Mutating a nanobody against a SnoaL-like polyketide cyclase

The target is a SnoaL-like polyketide cyclase from Pseudomonadota: MSDNANIQLARRWFEDVWNRRHDATVHELLHAEAVGHLEGADVHGVNEFLAARAALLGAFPDLRVTLESVIGQGDDVVVRWSATATHRGADLGLAPSNRAVGFRGISWFRFADGRIVEGWDAWNQGGLLASLQAVA

The starting nanobody is: QVQLQESGGGLVQAGGSLRLSCAASGITRRVILMAWYRQTPGKQRERIAIINFLGIREYVDSVKGRFTISRDDAKNTMYLQMNSLIPEDTAVYYCNLVTRTATSSQDFWGRGTQVTVSS

Co-folded model of the target and the binder:
Amino acid sequence: MSDNANIQLARRWFEDVWNRRHDATVHELLHAEAVGHLEGADVHGVNEFLAARAALLGAFPDLRVTLESVIGQGDDVVVRWSATATHRGADLGLAPSNRAVGFRGISWFRFADGRIVEGWDAWNQGGLLASLQAVA
Amino acid sequence: QVQLQESGGGLVQAGGSLRLSCAASGITRRVILMAWYRQTPGKQRERIAIINFLGIREYVDSVKGRFTISRDDAKNTMYLQMNSLIPEDTAVYYCNLVTRTATSSQDFWGRGTQVTVSS
Repeated sequence: MSDNANIQLARRWFEDVWNRRHDATVHELLHAEAVGHLEGADVHGVNEFLAARAALLGAFPDLRVTLESVIGQGDDVVVRWSATATHRGADLGLAPSNRAVGFRGISWFRFADGRIVEGWDAWNQGGLLASLQAVA
Repeated sequence: QVQLQESGGGLVQAGGSLRLSCAASGITRRVILMAWYRQTPGKQRERIAIINFLGIREYVDSVKGRFTISRDDAKNTMYLQMNSLIPEDTAVYYCNLVTRTATSSQDFWGRGTQVTVSS
């Protein structure tokens, strides 16, 4: 796959999977044995990814990701992104605060044969946690 | 099948400390919340401490500042450190996990461990 092809797949991943919640794209782009190294825990394969996304959307059902920059070389694509959300869901075990939150991060994707085989996320979780714990 | 096993309960004098452990096995779903509950006879089970998948901890007022929930993901174990114990802390303590898939959630319970605080 050319660098341009993998870059377009990474853009499609965020738009379809995170912004549109289009599950067919998860099955199409994520290798069945893919490993995602998320903050705090690894996820293995499609079902674990979908469960991790569901947990996050269960707290932040309006999550929206904006891609700030995308850089690719060979099998690797790196995406700098930002996100906005509102804490309207109960899946944190806390009463929904209705606070608007924003955070930003970097995701690294490794591709093989047009599929994501491994990924790494880093994002500013501390800022998110501070926003959720602030007194209204 | 998910199994939770509490340990560390027992008899302690007021002002003392105990550390409860909850060892988890058979977890195949994403854990989104870990919690400790306690129950005295004739009362409903009360959730006293949580830690969620973002690492946010919350406590009921009666234990805040005295109890600390923590976890060790490498051991699949959750802990409750209980300091400055008072006789009102006497109860059966239960650990609880909430798990989920893409479409559903399910929780699991330990069988409980007795904590008795003598004056």

The site mixes helices and loops. An alanine-rich helix of the target, around Leu50 to Leu56, meets the binder's Arg30, Phe53, Arg100 and Ala102. A target loop from Asp91 to Leu94 offers backbone hydrogen bonds to the binder's Arg47 and Asn52, and the binder's CDR2 loop also reaches target Gln125 and Leu129.

Residues are numbered sequentially along each chain, without an antibody scheme. Every structure and effect on binding here is a model's informed guess, and none has been measured.

Round 1 applies Arg30Lys, Ile32Ala, Ile56Thr and Ala102Tyr to the starting nanobody. On the target, the original residues touch Ala51 and Ala52 (from Arg30), Asp91 (from Ile32), Leu94 and Leu129 (from Ile56), and Leu50 (from Ala102). Predicted affinity is far lower, and the variant has no reliable pose. Trimming the isoleucines may cost packing, or tyrosine may crowd the helix, but the effects cannot be separated.

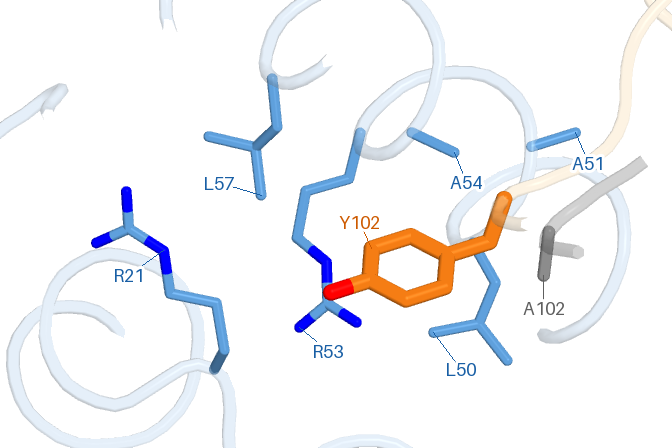
Ala102Tyr is overlaid on the earlier pose near target Leu50, Ala51 and Ala54, with the old side chain gray, the new one orange and the target's residues blue. Only one of the repeated predictions is pictured each time, with dashes for its possible hydrogen bonds; only those that persist from model to model count as bonds in the text.

Round 2 tries Leu54Met, Glu58Tyr and Ala102Met. Binder Leu54 sits against target Phe60 and Leu92, with a backbone hydrogen bond to Gln125, while binder Glu58 and Ala102 meet target Leu94 and Leu50, respectively. The calculation strongly disfavors the combination and cannot place it with confidence. Each replacement is longer or bulkier, so crowding is one possible cause.

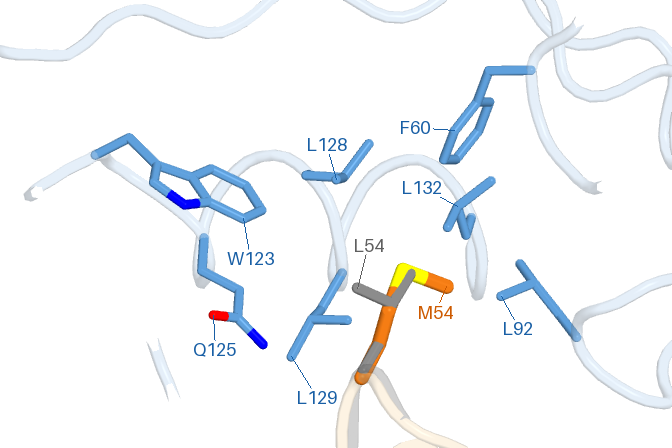
Leu54Met is overlaid on the earlier pose among target Phe60, Leu92, Trp123 and Gln125.

Round 3 makes one mutation in CDR3, Thr101Ile, where the threonine only grazes target Ala51 and Ala54. It badly underperforms in silico. Isoleucine just brushes target Ala51, binder Ala102 loses target Leu50, and binder Ile32 gains target Ala55. A larger, nonpolar residue may change how CDR3 sits, though these small shifts hardly explain so large a drop.

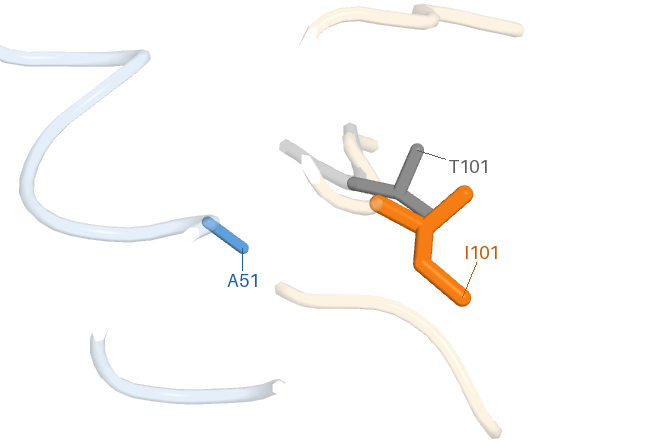
Thr101Ile is shown beside target Ala51.

Round 4 tests Ile56Met, at a CDR2 position resting on target Leu94 and Leu129. The mutation is predicted to boost binding, and this variant becomes the current lead. Methionine keeps Leu129 and gives up Leu94. Elsewhere, binder Arg30 trades target Ala52 for a salt bridge to Glu48 and a hydrogen bond to the Asp42 backbone, and binder Ile32 moves from target Asp91 to Ala55. A flexible, unbranched side chain may let the whole nanobody settle differently while keeping this patch hydrophobic.

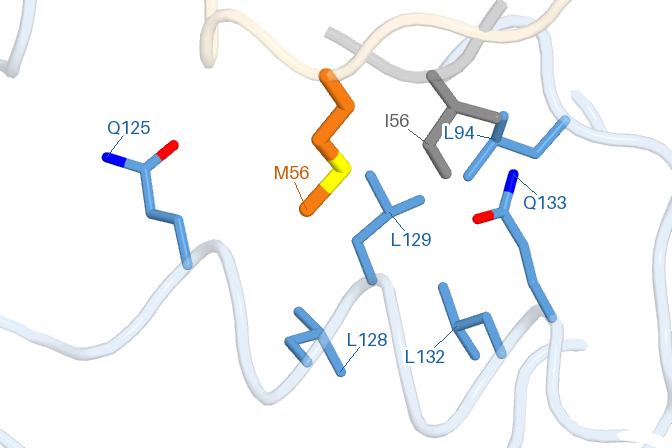
Ile56Met is shown with target Leu94, Gln125, Leu129 and Gln133.

Round 5 adds Ile32Tyr, Phe53Tyr, Leu54Ser and Glu58Val to that lead. Binder Ile32 touches target Ala55, and binder Phe53 nestles among target Leu38, Ala52, Ala55 and Leu92. Binder Leu54 now meets target Leu92 and Trp123, while binder Glu58 lies on target Leu94 and hydrogen bonds to Gln133. The set is expected to reduce affinity sharply, and no dependable pose emerges. Putting hydroxyl groups into the greasy surroundings of positions 53 and 54 is one plausible cost.

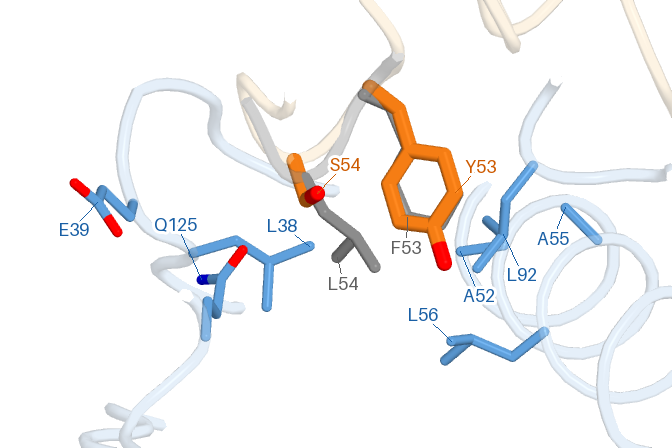
Phe53Tyr and Leu54Ser are overlaid on the earlier pose near target Leu38, Ala52, Ala55 and Leu92.

Round 6 combines Arg30Thr, Gly55Gln, Arg100Tyr and Ala102Leu. Binder Arg30 engages target Asp42, Glu48 and Ala51, while binder Gly55 has no steady partner. Binder Arg100 covers target Ala54 and Ala55, and binder Ala102 meets target Leu50. Predicted affinity is much lower. Thr30 keeps only target Ala51, Gln55 reaches target Gly40, Tyr100 hydrogen bonds to target Asp91, and Leu102 stays on target Leu50. The unmutated binder Phe53, however, loses target Leu38, Ala55 and Leu92, which may outweigh the new contacts.

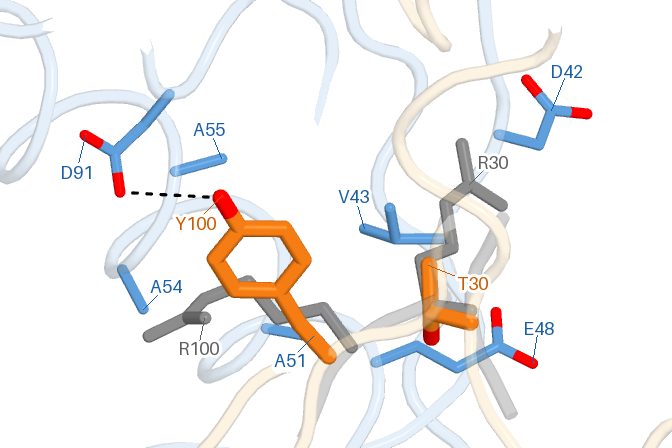
Arg100Tyr and Arg30Thr are shown with target Asp42, Glu48, Ala51 and Asp91.

Round 7 brings Leu33Tyr, Ile50Phe, Arg100Thr and Thr101Tyr. Binder Leu33 and Ile50 both press on target Gly93, while binder Arg100 lies along the alanine-rich helix and Thr101 skims it. This variant underperforms by a wide margin in silico. The rings at 33 and 50 still reach target Gly93, and Phe50 adds target Leu94, but positions 100 and 101 hold no lasting contact. The pose shifts, and binder Arg30 loses its polar links. Bulky rings against the target loop may lever the nanobody out of position.

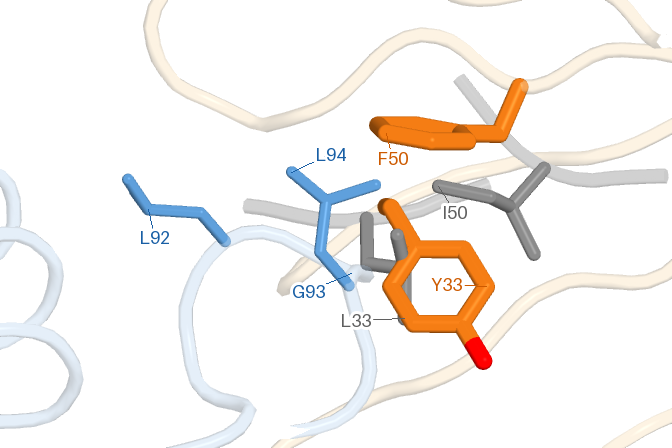
Ile50Phe and Leu33Tyr are shown with target Leu92, Gly93 and Leu94.

Round 8 tries Leu33Ile, Asn52Ile, Arg57Ser and Thr101Met. Binder Leu33 touches target Gly93, and binder Asn52 hydrogen bonds to the backbone of target Leu92. Binder Arg57 only brushes target Leu129 and Gln133, as Thr101 does the alanine-rich helix. The set is predicted to diminish binding greatly, leaving the pose uncertain. Isoleucine's side chain cannot make the asparagine's hydrogen bond, which makes it one suspect.

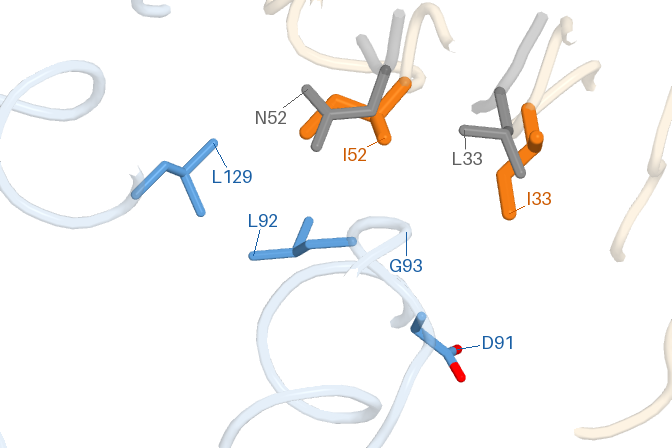
Asn52Ile and Leu33Ile are shown near target Asp91, Leu92 and Gly93.

Round 9 makes Asn52Asp alone, changing the group that bonds to the target's Leu92 backbone while keeping its shape. It is heavily disfavored by the calculation, with no trustworthy pose. Asparagine probably donates a hydrogen bond to a backbone carbonyl. Charged aspartate cannot do that, and it would also bring negative charge near target Asp91.

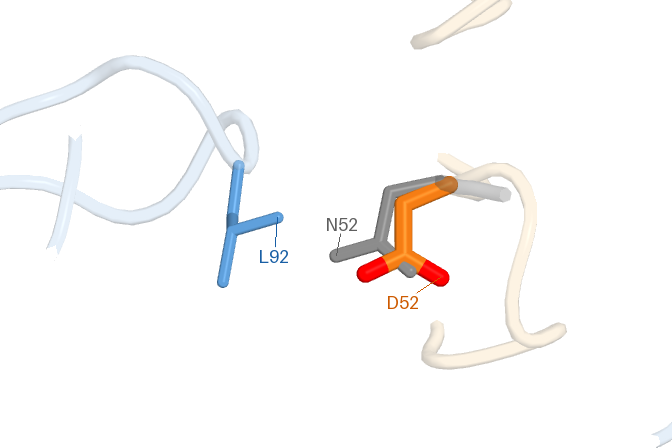
Asn52Asp is overlaid on the earlier pose beside target Leu92.

Round 10 combines Leu54Ser, Arg57Phe and Arg100Ile. Binder Leu54 contacts target Leu92 and Trp123, binder Arg57 skims target Leu129 and Gln133, and binder Arg100 rests on target Ala54 and Ala55. Predicted affinity falls steeply, and the model finds no convincing placement. Both variants carrying Leu54Ser have fared poorly, which is consistent with lost hydrophobic packing, though neither isolates it.

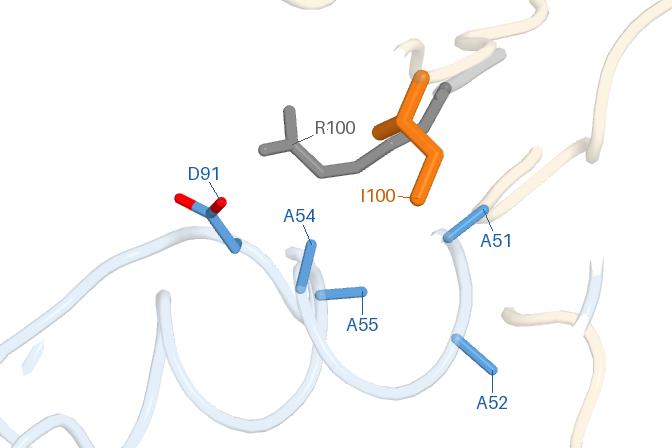
Arg100Ile is overlaid on the earlier pose near target Ala54, Ala55 and Asp91.

Round 11 introduces Leu33Ile, Arg57Ile, Arg100Lys and Asp107Glu. Binder Leu33 meets target Gly93, binder Arg57 grazes target Leu129 and Gln133, and binder Arg100 covers target Ala54 and Ala55. Binder Asp107 has no regular partner. Together the mutations are expected to enhance affinity, and all four join Met56 in the current lead. Lys100 keeps both alanines and forms a salt bridge with target Asp91, while Ile33 touches target Leu92 as well as Gly93. Positions 57 and 107 stay peripheral, and binder Phe53 loses target Leu38. A closer grip on the target loop is the likely benefit, though no single mutation can claim it.

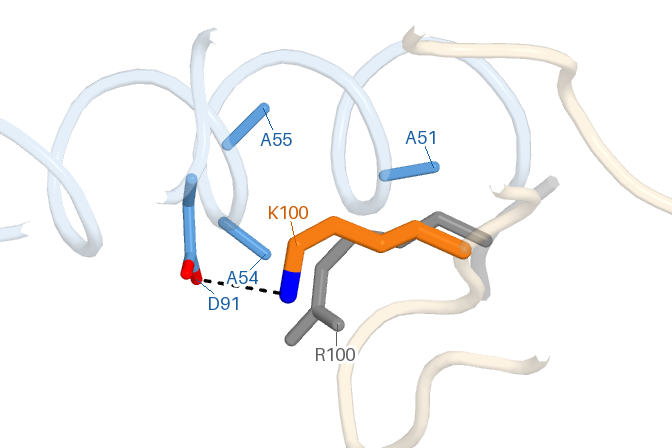
Arg100Lys is shown with target Ala51, Ala54, Ala55 and Asp91.

Round 12 changes CDR1 with Arg29His, Arg30Lys and Met34Arg. Of the old residues, only Arg30 consistently touches the target, at Asp42, Glu48 and Ala51. The variant outperforms the current lead in silico and replaces it. Lys30 preserves the arginine's interactions and also packs against target Glu48. His29 and Arg34 make no steady contact, and binder Phe53 loses target Ala55. These contacts do not clearly explain the gain.

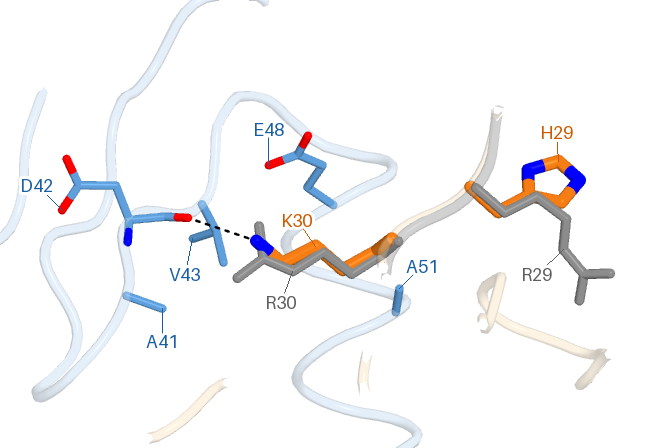
Arg30Lys and Arg29His are shown with target Asp42, Glu48 and Ala51.

Round 13 tests Lys30Leu, Arg34His, Lys100Arg and Gln106Glu. The binder's lysines form salt bridges with target Glu48 and Asp91, respectively, and the other two residues lack stable contacts. Predicted affinity is about the same, so the current lead stays. Both bridges and the bond to target Asp42 disappear. Leu30 lies against target Glu48, Ala51 and Ala52, and Arg100 against target Ala51, Ala54 and Ala55. Binder Phe53 regains target Leu38 and Ala55 and forms a backbone-to-backbone hydrogen bond with Ala41, which may compensate.

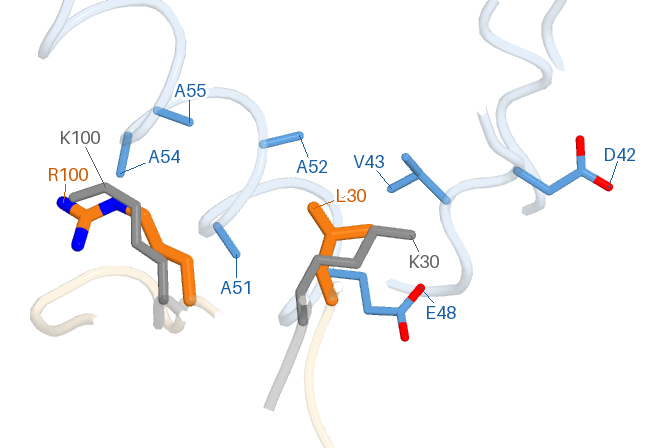
Lys30Leu and Lys100Arg are shown with target Glu48, Ala51, Ala54 and Ala55.

Round 14 makes Lys30Leu by itself, replacing the side chain that engages target Asp42, Glu48 and Ala51. The calculation has no real preference, and the current lead is kept. Leucine again rests on target Glu48, Ala51 and Ala52. Binder Phe53 gains target Leu38 and backbone hydrogen bonds with Gly40 and Ala41, while binder Lys100 loses its packing against target Asp91. The polar links at position 30 seem exchangeable for packing and backbone pairing.

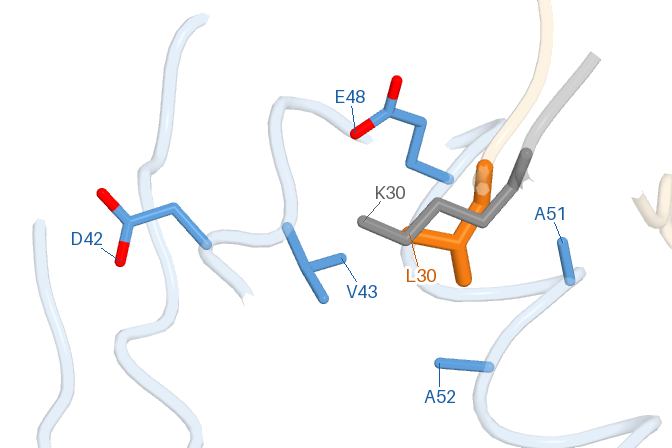
Lys30Leu is shown with target Asp42, Glu48, Ala51 and Ala52.

Round 15 tries Asn52Met, replacing the amide that bonds to the target's Leu92 backbone. It is expected to reduce affinity substantially. Methionine lies against target Leu92 and Leu94, but the hydrogen bond is gone. Binder Phe53 and Met56 gain target Ala55 and Leu92, respectively, while binder Lys30, Ile33 and Glu58 lose target Ala51, Gly93 and Leu94. Hydrophobic contact apparently cannot replace a well-placed polar anchor here.

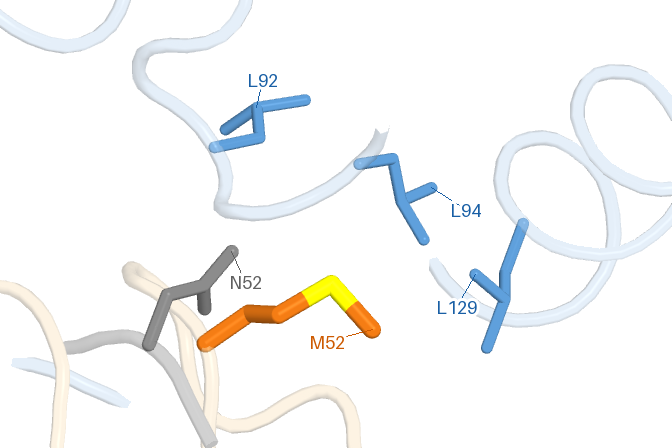
Asn52Met is shown with target Leu92, Leu94 and Leu129.

The best design comes from round 12, with predicted affinity far higher than at the start. It carries Arg29His, Arg30Lys, Leu33Ile, Met34Arg, Ile56Met, Arg57Ile, Arg100Lys and Asp107Glu, and its interface is modelled with confidence.

Its sequence is: QVQLQESGGGLVQAGGSLRLSCAASGITHKVIIRAWYRQTPGKQRERIAIINFLGMIEYVDSVKGRFTISRDDAKNTMYLQMNSLIPEDTAVYYCNLVTKTATSSQEFWGRGTQVTVSS

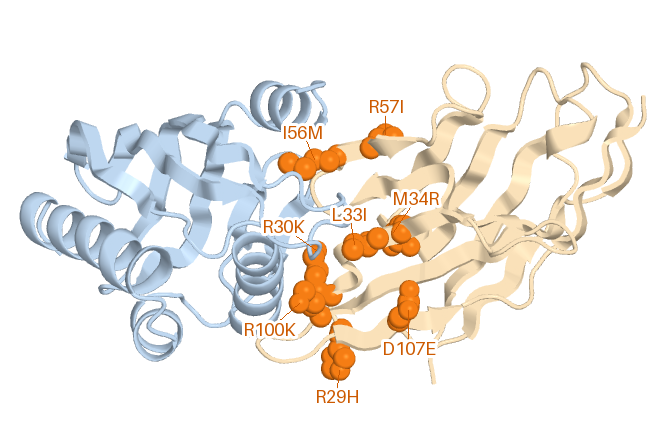
The whole final complex shows the target in pale blue and the binder in pale orange, with side chains that differ from the start as orange spheres.

The predictions favor a binder that holds the target's Asp91 to Leu94 loop precisely. Binder Arg47 and Asn52 hydrogen bond to its backbone, and asparagine is the clearest requirement, since neither aspartate nor methionine can stand in. Aliphatic Ile33 and Ile50 fit against this loop, and Lys100 spans the alanine-rich helix and target Asp91.

Around that anchor, the calculation favors hydrophobic side chains in CDR2: Phe53 against target Ala52 and Leu92, Leu54 against target Leu38, and flexible Met56 against target Gln125 and Leu129. Binder position 30 accepts lysine or leucine, whereas position 101 does best with its threonine despite scant contact. On weaker evidence from combined mutations, the predictions also argue against aromatic rings at binder positions 33 and 50, polar replacements at 53, 54 and 56, and extra bulk at 102.